The target is a PepSY-like domain-containing protein from Porphyromonas.

Target sequence: MKTLNDRYANARILDVDYDNGMVEVEIRHDKKEKEVLFTKSCEWISTSWEVAQRNVPEVVMQALRQKYPNGRIDDIDFIEMPQGSYYRFEIELSGDRDEYVYITPQGVITEVSVYHK

Starting minibinder sequence: MEFIKVIRGASIEEQLRLIREKVKEIQEKGNVEEGKALASLTLELIIKNHKAGYKVIMFIIYLIQLRFFLKKMRKLQ

Predicted complex (target, then binder):
């Protein structure tokens, strides 16, 4: 928690969850609700928050639409990590198929894709 | 779990490939227990490799995917 205040000054803690060797902290910071993930030894893993499509770089949107021209965007999150950042898109595909797509701020789609339902 | 031992003993590049494939399988099958075990292993590998630069990024992404899966499965209960 002291590490949280060093990284997110003036954040208000909304919730703390201890699960599977991790500490997840929900905060309100910079007028956003953010999810912050730490190890039990307080090493920062990631921070994420929902973003509006208008605030996503056009190069990222272009990469997404090129790969998924007919996919409907259900949700967009920005994910910060010590080593880099990603936009995560929840994409609804035809046939009731959903997919999570991770794209760098420079528009590079990663090989990590995840099916659900 | 045998897949945990296989992944732990592999090189970093093989660990990333094997975790990617196992995450896909777990999500398709909805296997919560395997999801928990793989999340624990992935976290272990993040801690071990915290100085490995961009390779750690991929472990973190897989951990985030597993955590999201596990949270979704709790909601479906």
């Amino acid at each position: 928690m002291k590490t949280l205040n060093d990284r997110y000054a003036n954040a208000r803690i909304l919730d703390v969850d201890y699960d599977n060797g991790m500490v997840e902290v929900e905060i309100r910071h910079d007028k956003k609700e953010k999810e912050v993930l730490f190890t039990k030894s307080c090493e920062w893993i990631s921070t994420s928050w929902e973003v509006a499509q208008r605030n996503v770089p056009e190069v990222v949107m272009q990469a997404l639409r090129q790969k998924y021209p007919n996919g409907r965007i259900d949700d967009i999150d920005f994910i910060e990590m010590p080593q880099g950042s990603y936009y995560r898109f929840e994409i609804e595909l035809s046939g009731d198929r959903d997919e999570y797509v991770y794209i760098t701020p420079q528009g590079v789609i990663t090989e990590v894709s995840v099916y659900h339902k | 779990m045998e897949f945990i031992k296989v992944i732990r003993g592999a090189s970093i590049e093989e660990q990333l490939r094997l975790i990617r494939e196992k995450v896909k399988e777990i999500q398709e099958k909805g296997n919560v227990e395997e999801g928990k075990a793989l999340a624990s292993l992935t976290l272990e590998l993040i801690i071990k490799n915290h100085k490995a630069g961009y390779k750690v990024i991929m472990f973190i992404i897989y951990l985030i995917q597993l955590r999201f899966f596990l949270k979704k499965m709790r909601k479906l209960q």

All structures and binding outcomes here are computed predictions, not laboratory measurements.

## Variant 1: S40N and L43N

On binder helix 3, S40 hydrogen-bonds to the target's N20, while L43 rests against the target's G21 and M22. What happens when both become asparagine?

Result: The predicted effect is negative, and the starting design remains the current lead. No reliable binding pose emerges. A polar amide may be a poor substitute for leucine beside methionine, though either change could be responsible.

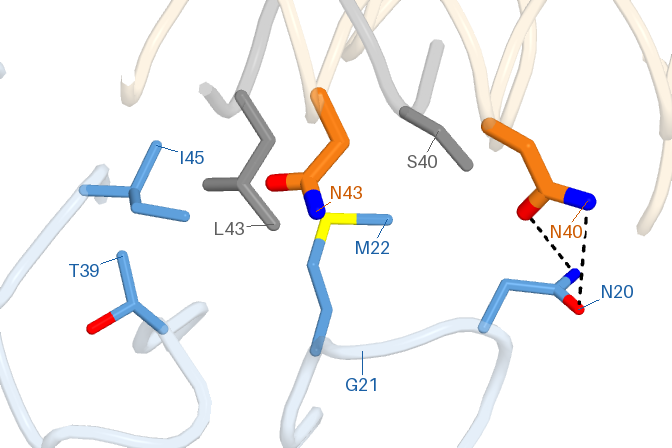
L43N and S40N, with old side chains in gray, new ones in orange, and target residues including N20, G21 and M22 in blue. Dashes in these pictures mark polar contacts in a single prediction; only those that persist from model to model count as bonds in the text.

## Variant 2: S40V and V56N

S40V removes the hydroxyl from the serine that bonds to target N20. V56N puts an amide on helix 4, where valine only grazes target Q83. How does this exchange of polarity fare?

Result: The effect is predicted to be negative, and the binder cannot be placed with confidence. Losing the serine's hydrogen bond would fit both this variant and the previous one, but neither isolates it.

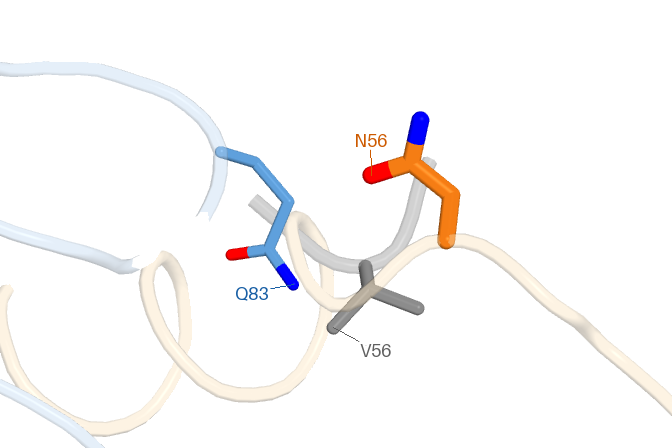
V56N near target Q83, overlaid on the earlier design's pose.

## Variant 3: R20K and F68Y

The binder's R20, on helix 2, forms a salt bridge with target E111, and its F68, on helix 4, lies against target Y100. Do two conservative changes matter?

Result: The predicted effect is neutral, so neither is kept. K20 preserves the salt bridge, as its charge would suggest. Y68 stays against target Y100 and adds a hydrogen bond to target E90, with no evident net benefit.

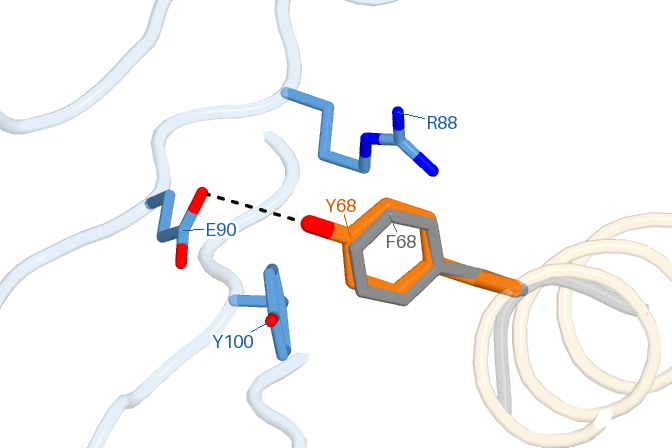
F68Y among target residues R88, E90 and Y100.

## Variant 4: I47M and R67V

I47 on helix 3 contacts target T39. R67 on helix 4 lies across the target's M22 and L37 and pairs with its E24. Can methionine and valine take over these roles?

Result: This pair has a negative predicted effect and yields no dependable pose. Valine has neither arginine's reach nor its charge, making R67V the likelier cause, although I47M may contribute.

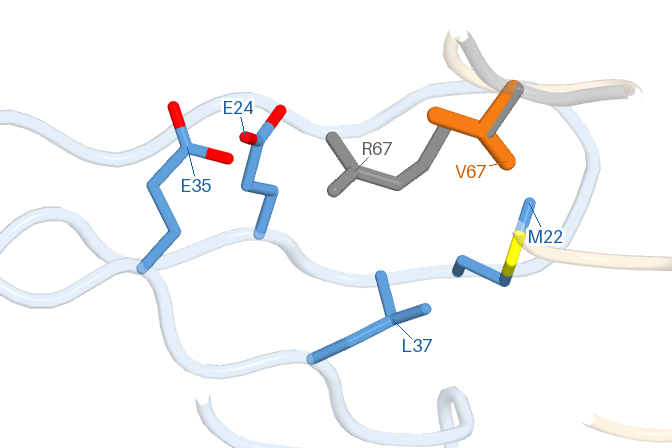
R67V superimposed on the earlier pose, with target M22, E24, E35 and L37.

## Variant 5: I47A and F68Y

I47A trims the side chain that meets target T39, while F68Y adds a hydroxyl to the ring beside target Y100. Which way does the balance tip?

Result: Neither way, as the predicted effect is neutral and the current lead stands. A47 only brushes target E43, while Y68 hydrogen-bonds to target Y100 and contacts both it and target Y115. Isoleucine seems dispensable at position 47, unless the tyrosine offsets its loss.

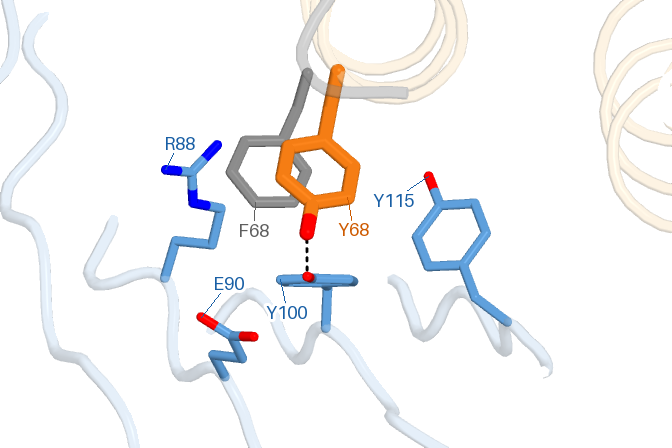
F68Y with target R88, E90, Y100 and Y115.

## Variant 6: K55N and I64L

K55, in the binder loop before helix 4, has no stable partner. I64, on that helix, skims the target's S46, I79, R88 and Y102. What comes of removing the loop charge and swapping isoleucine for its isomer?

Result: The predicted effect is positive, and this variant becomes the current lead. L64 settles against target I79. N55 makes only light contact with target Q83, but its neighbors Y54 and V56 gain backbone hydrogen bonds to that residue. A better hydrophobic fit, a better-seated loop, or both could explain the gain.

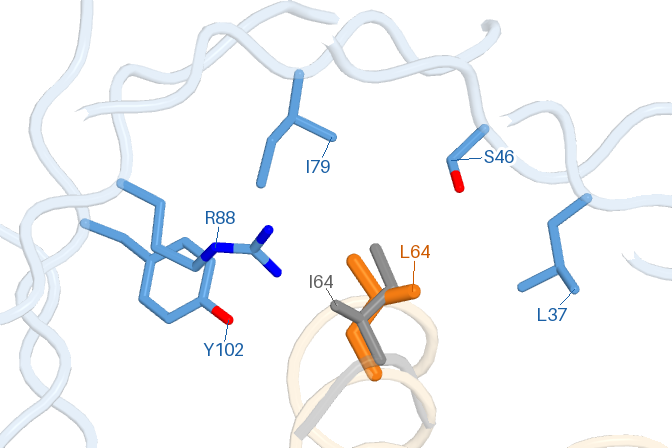
I64L facing target L37, S46, I79, R88 and Y102.

## Variant 7: E28I and N55S

E28 on helix 2 makes no lasting contact with the target, and the binder's N55 just reaches target Q83. What do isoleucine and serine bring?

Result: The pair is neutral in the prediction and is not carried forward. I28 finds no partner, S55 still grazes target Q83, and binder I61 loses its packing against target Y86. The two changed side chains probably contribute little here.

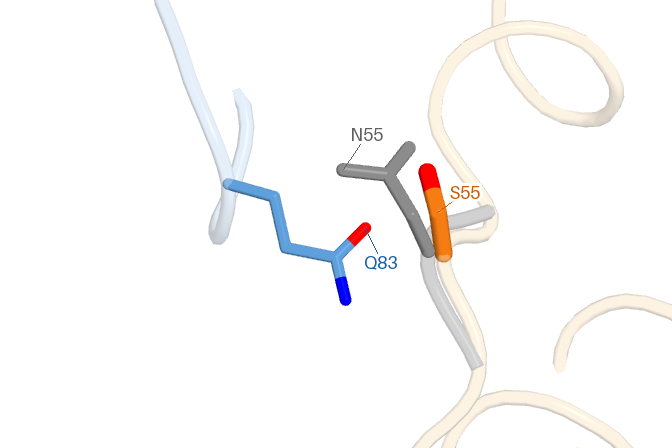
N55S beside target Q83.

## Variant 8: I61V and Q65R

One turn apart on helix 4, I61 and Q65 both lean on target Y102, and I61 also meets target Y86. What if the first shrinks while the second grows and takes on a charge?

Result: The predicted effect is strongly negative, with no trustworthy pose. Valine may leave a gap against the tyrosines, or arginine may be unwelcome near the target's R88. The two effects cannot be separated.

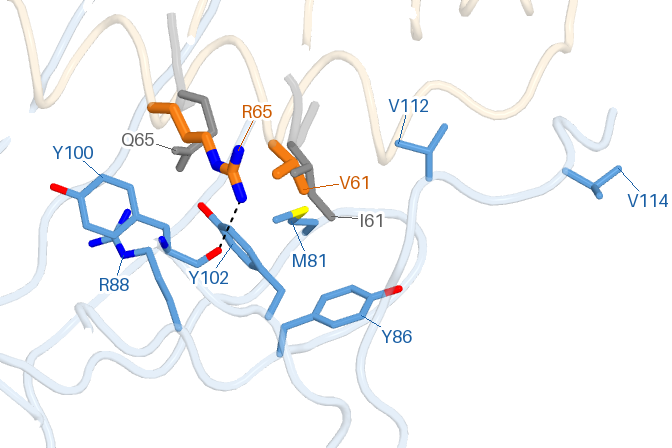
I61V and Q65R with target residues including Y86, R88 and Y102.

## Variant 9: Q27K and I47K

Q27 on helix 2 lightly touches the target's S113, V114 and Y115, while binder I47 sits on target T39. How is a lysine received at each site?

Result: Together they have a strongly negative predicted effect, and the binder's placement becomes uncertain. Since alanine is tolerated at position 47 in variant 5, added charge or length at either site seems a likelier cause than the missing isoleucine.

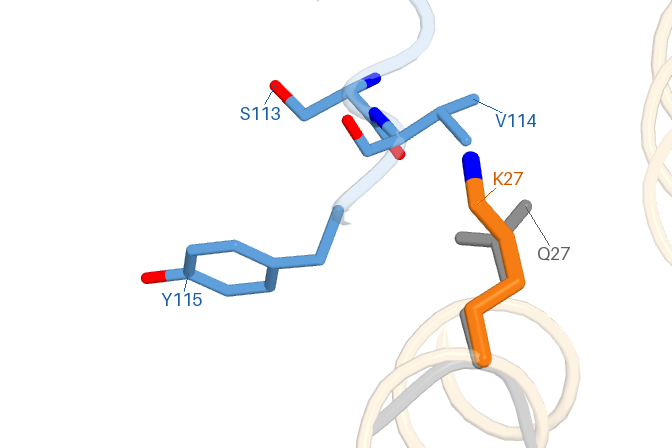
Q27K laid over the earlier pose, near target S113, V114 and Y115.

## Variant 10: Q27F and L64Y

Binder Q27 skirts target residues S113 to Y115, and binder L64 nestles against target I79. Do aromatic rings suit these positions?

Result: The effect comes out negative in the prediction. F27 remains peripheral. Y64 contacts the target's L37, S46, S48 and I79 and hydrogen-bonds to both serines, so the contacts alone do not explain the decline. Burying a larger, more polar side chain may cost more than those bonds repay.

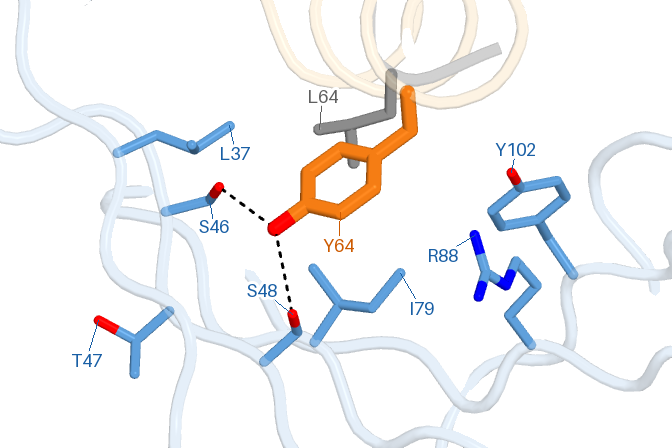
L64Y amid target residues including L37, S46, S48 and I79.

## Variant 11: Q65I and R67M

On helix 4 of the current lead, Q65 meets target Y102, while R67 contacts target L37 and forms salt bridges with target E24 and E35. Can hydrophobic side chains serve instead?

Result: A strongly negative effect is predicted, without a convincing pose. Methionine retains much of arginine's length but cannot pair with glutamates, which suggests that the charge matters. Q65I may share the blame.

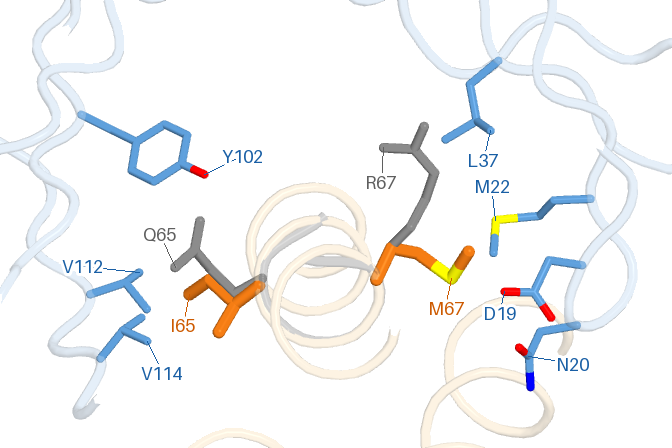
Q65I and R67M mapped onto the earlier pose, with target residues including M22, L37, Y102 and V112.

## Variant 12: S40M and K71A

S40 on helix 3 now makes only faint contact with target N20. K71 on helix 4 bridges to target E24 and E35. What follows from enlarging one and truncating the other?

Result: The predicted effect is strongly negative, and no pose is well supported. Alanine cannot keep the salt bridges, and methionine may crowd the target loop around N20. Either could account for the loss.

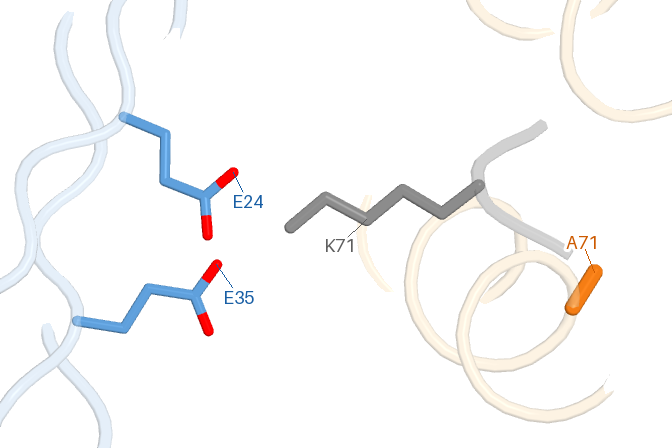
K71A placed on the earlier pose, opposite target E24 and E35.

## Variant 13: I47Y and K71W

Here large rings replace binder I47, which rests on target T39, and binder K71, the partner of target E24 and E35. Is the added surface a fair trade?

Result: On balance, the predicted effect is negative. Y47 lies against target E43, while W71 holds no steady contact. Binder I61 and F68 gain packing on target M81 and Y115, respectively, but this apparently does not make up for the lost salt bridges.

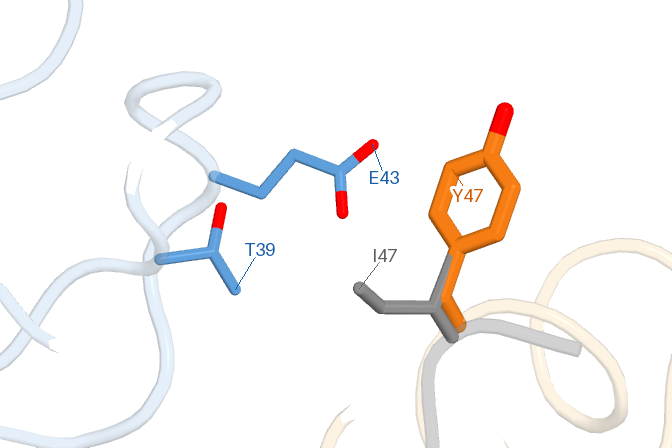
I47Y next to target T39 and E43.

## Variant 14: I60W and R67N

On helix 4, I60 fits against target I45 and M81, and R67 engages target E24, E35 and L37. How do a bulky tryptophan and a short asparagine compare?

Result: Their predicted effect is strongly negative, leaving no credible pose. Tryptophan may be too large for the site. Replacing R67 also accompanies a decline in variants 4 and 11, which points to its salt bridging without proving the case.

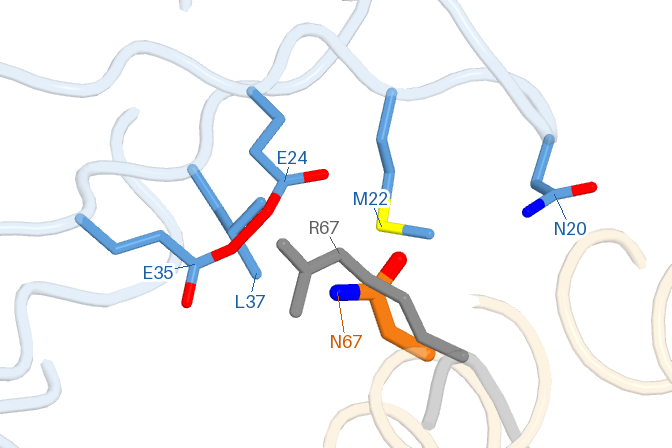
R67N with target N20, M22, E24, E35 and L37.

## Variant 15: I47Q and I57N

I47 on helix 3 contacts target T39, and I57, early in helix 4, contacts target M81, Q83 and Y86. What happens when both isoleucines give way to amides?

Result: The predicted effect is strongly positive, and both changes enter the current lead. Each amide keeps the old packing and adds hydrogen bonds: Q47 to target S41 and E43, and N57 to the backbone of target Q83 and G84. Binder N55, I60 and I61 gain packing on target Q83, P82 and M81, respectively, although binder Y54 loses its bond to Q83 and binder K71 its bridge to target E35. The amides probably help by satisfying polar loop groups that isoleucine cannot, but their separate shares are unknown.

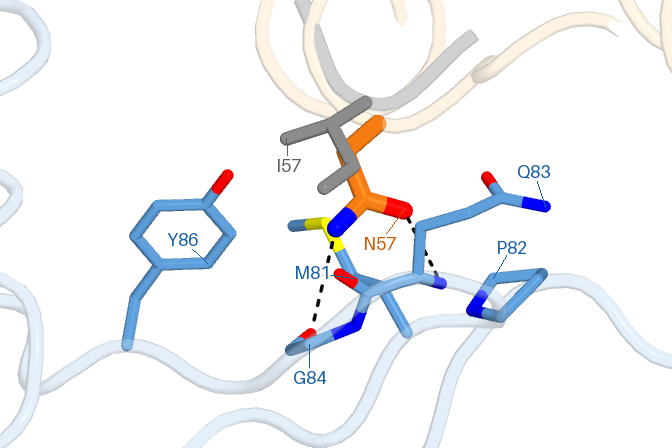
I57N alongside target M81, P82, Q83, G84 and Y86.

## Variant 16: A39L and F68I

A39 on helix 3 has no regular target contact, while F68 on helix 4 lies against target R88 and Y100. What does adding bulk to the first and removing the second's ring do?

Result: A positive effect is predicted, making this the current lead. L39 reaches target N20, and I68 retains the contact with target Y100. Binder I61 loses its packing on target E111, and binder K72 its hydrogen bond to the backbone of target H116. Leucine's extra reach may supply the gain, though F68I could also contribute.

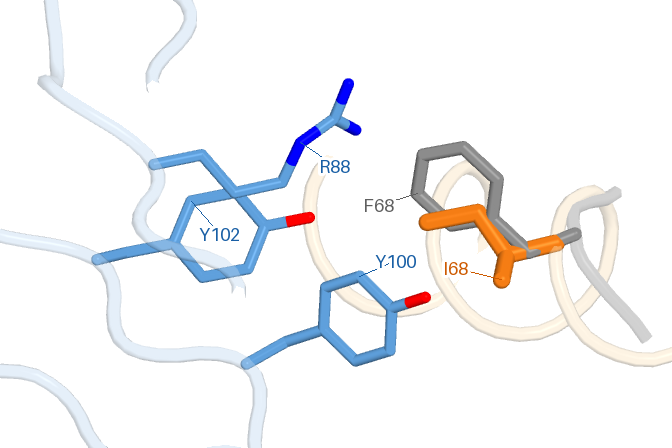
F68I near target R88, Y100 and Y102.

## What this target wants from a binder

Variant 16 is the best design overall, predicted to be far better than the start. It carries A39L, I47Q, K55N, I57N, I64L and F68I.

Final sequence: MEFIKVIRGASIEEQLRLIREKVKEIQEKGNVEEGKALLSLTLELIQKNHKAGYNVNMFIIYLLQLRIFLKKMRKLQ

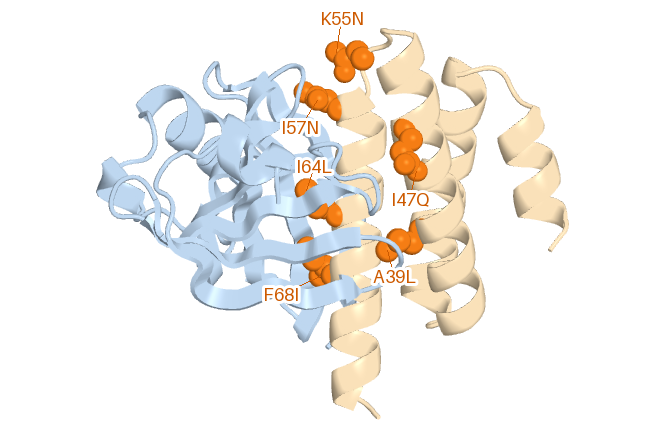
The final complex, with the target in pale blue, the binder in pale orange, and side chains that differ from the start as orange spheres.

The predictions favor medium-sized aliphatic side chains at the center of the interface. On helix 4, I60, I61, L63 and L64 cover the target's M22, I45, I79, M81, Y86 and Y102, while position 68 needs no ring to meet target Y100. From helix 3, L39 and L43 cover target residues N20 to M22.

Around that center, the predictions favor neutral amides that both pack and hydrogen-bond: Q47 by target T39 and E43, N57 at the target's Q83 and G84, and Q65 at target Y102 and S113. They also favor keeping the binder's positive charges R67 and K71 opposite target E24 and E35. Binder K72 and R74 add salt bridges to target D98 and D19, though no variant tests them.

The predictions disfavor removing the charge at binder position 67 or 71, placing large rings at 60 or 64, introducing lysines at 27 and 47, and the replacements tried at 40, 43, 61 and 65. Because every change comes paired with another, these cautions are firmest where the pattern recurs, as at R67.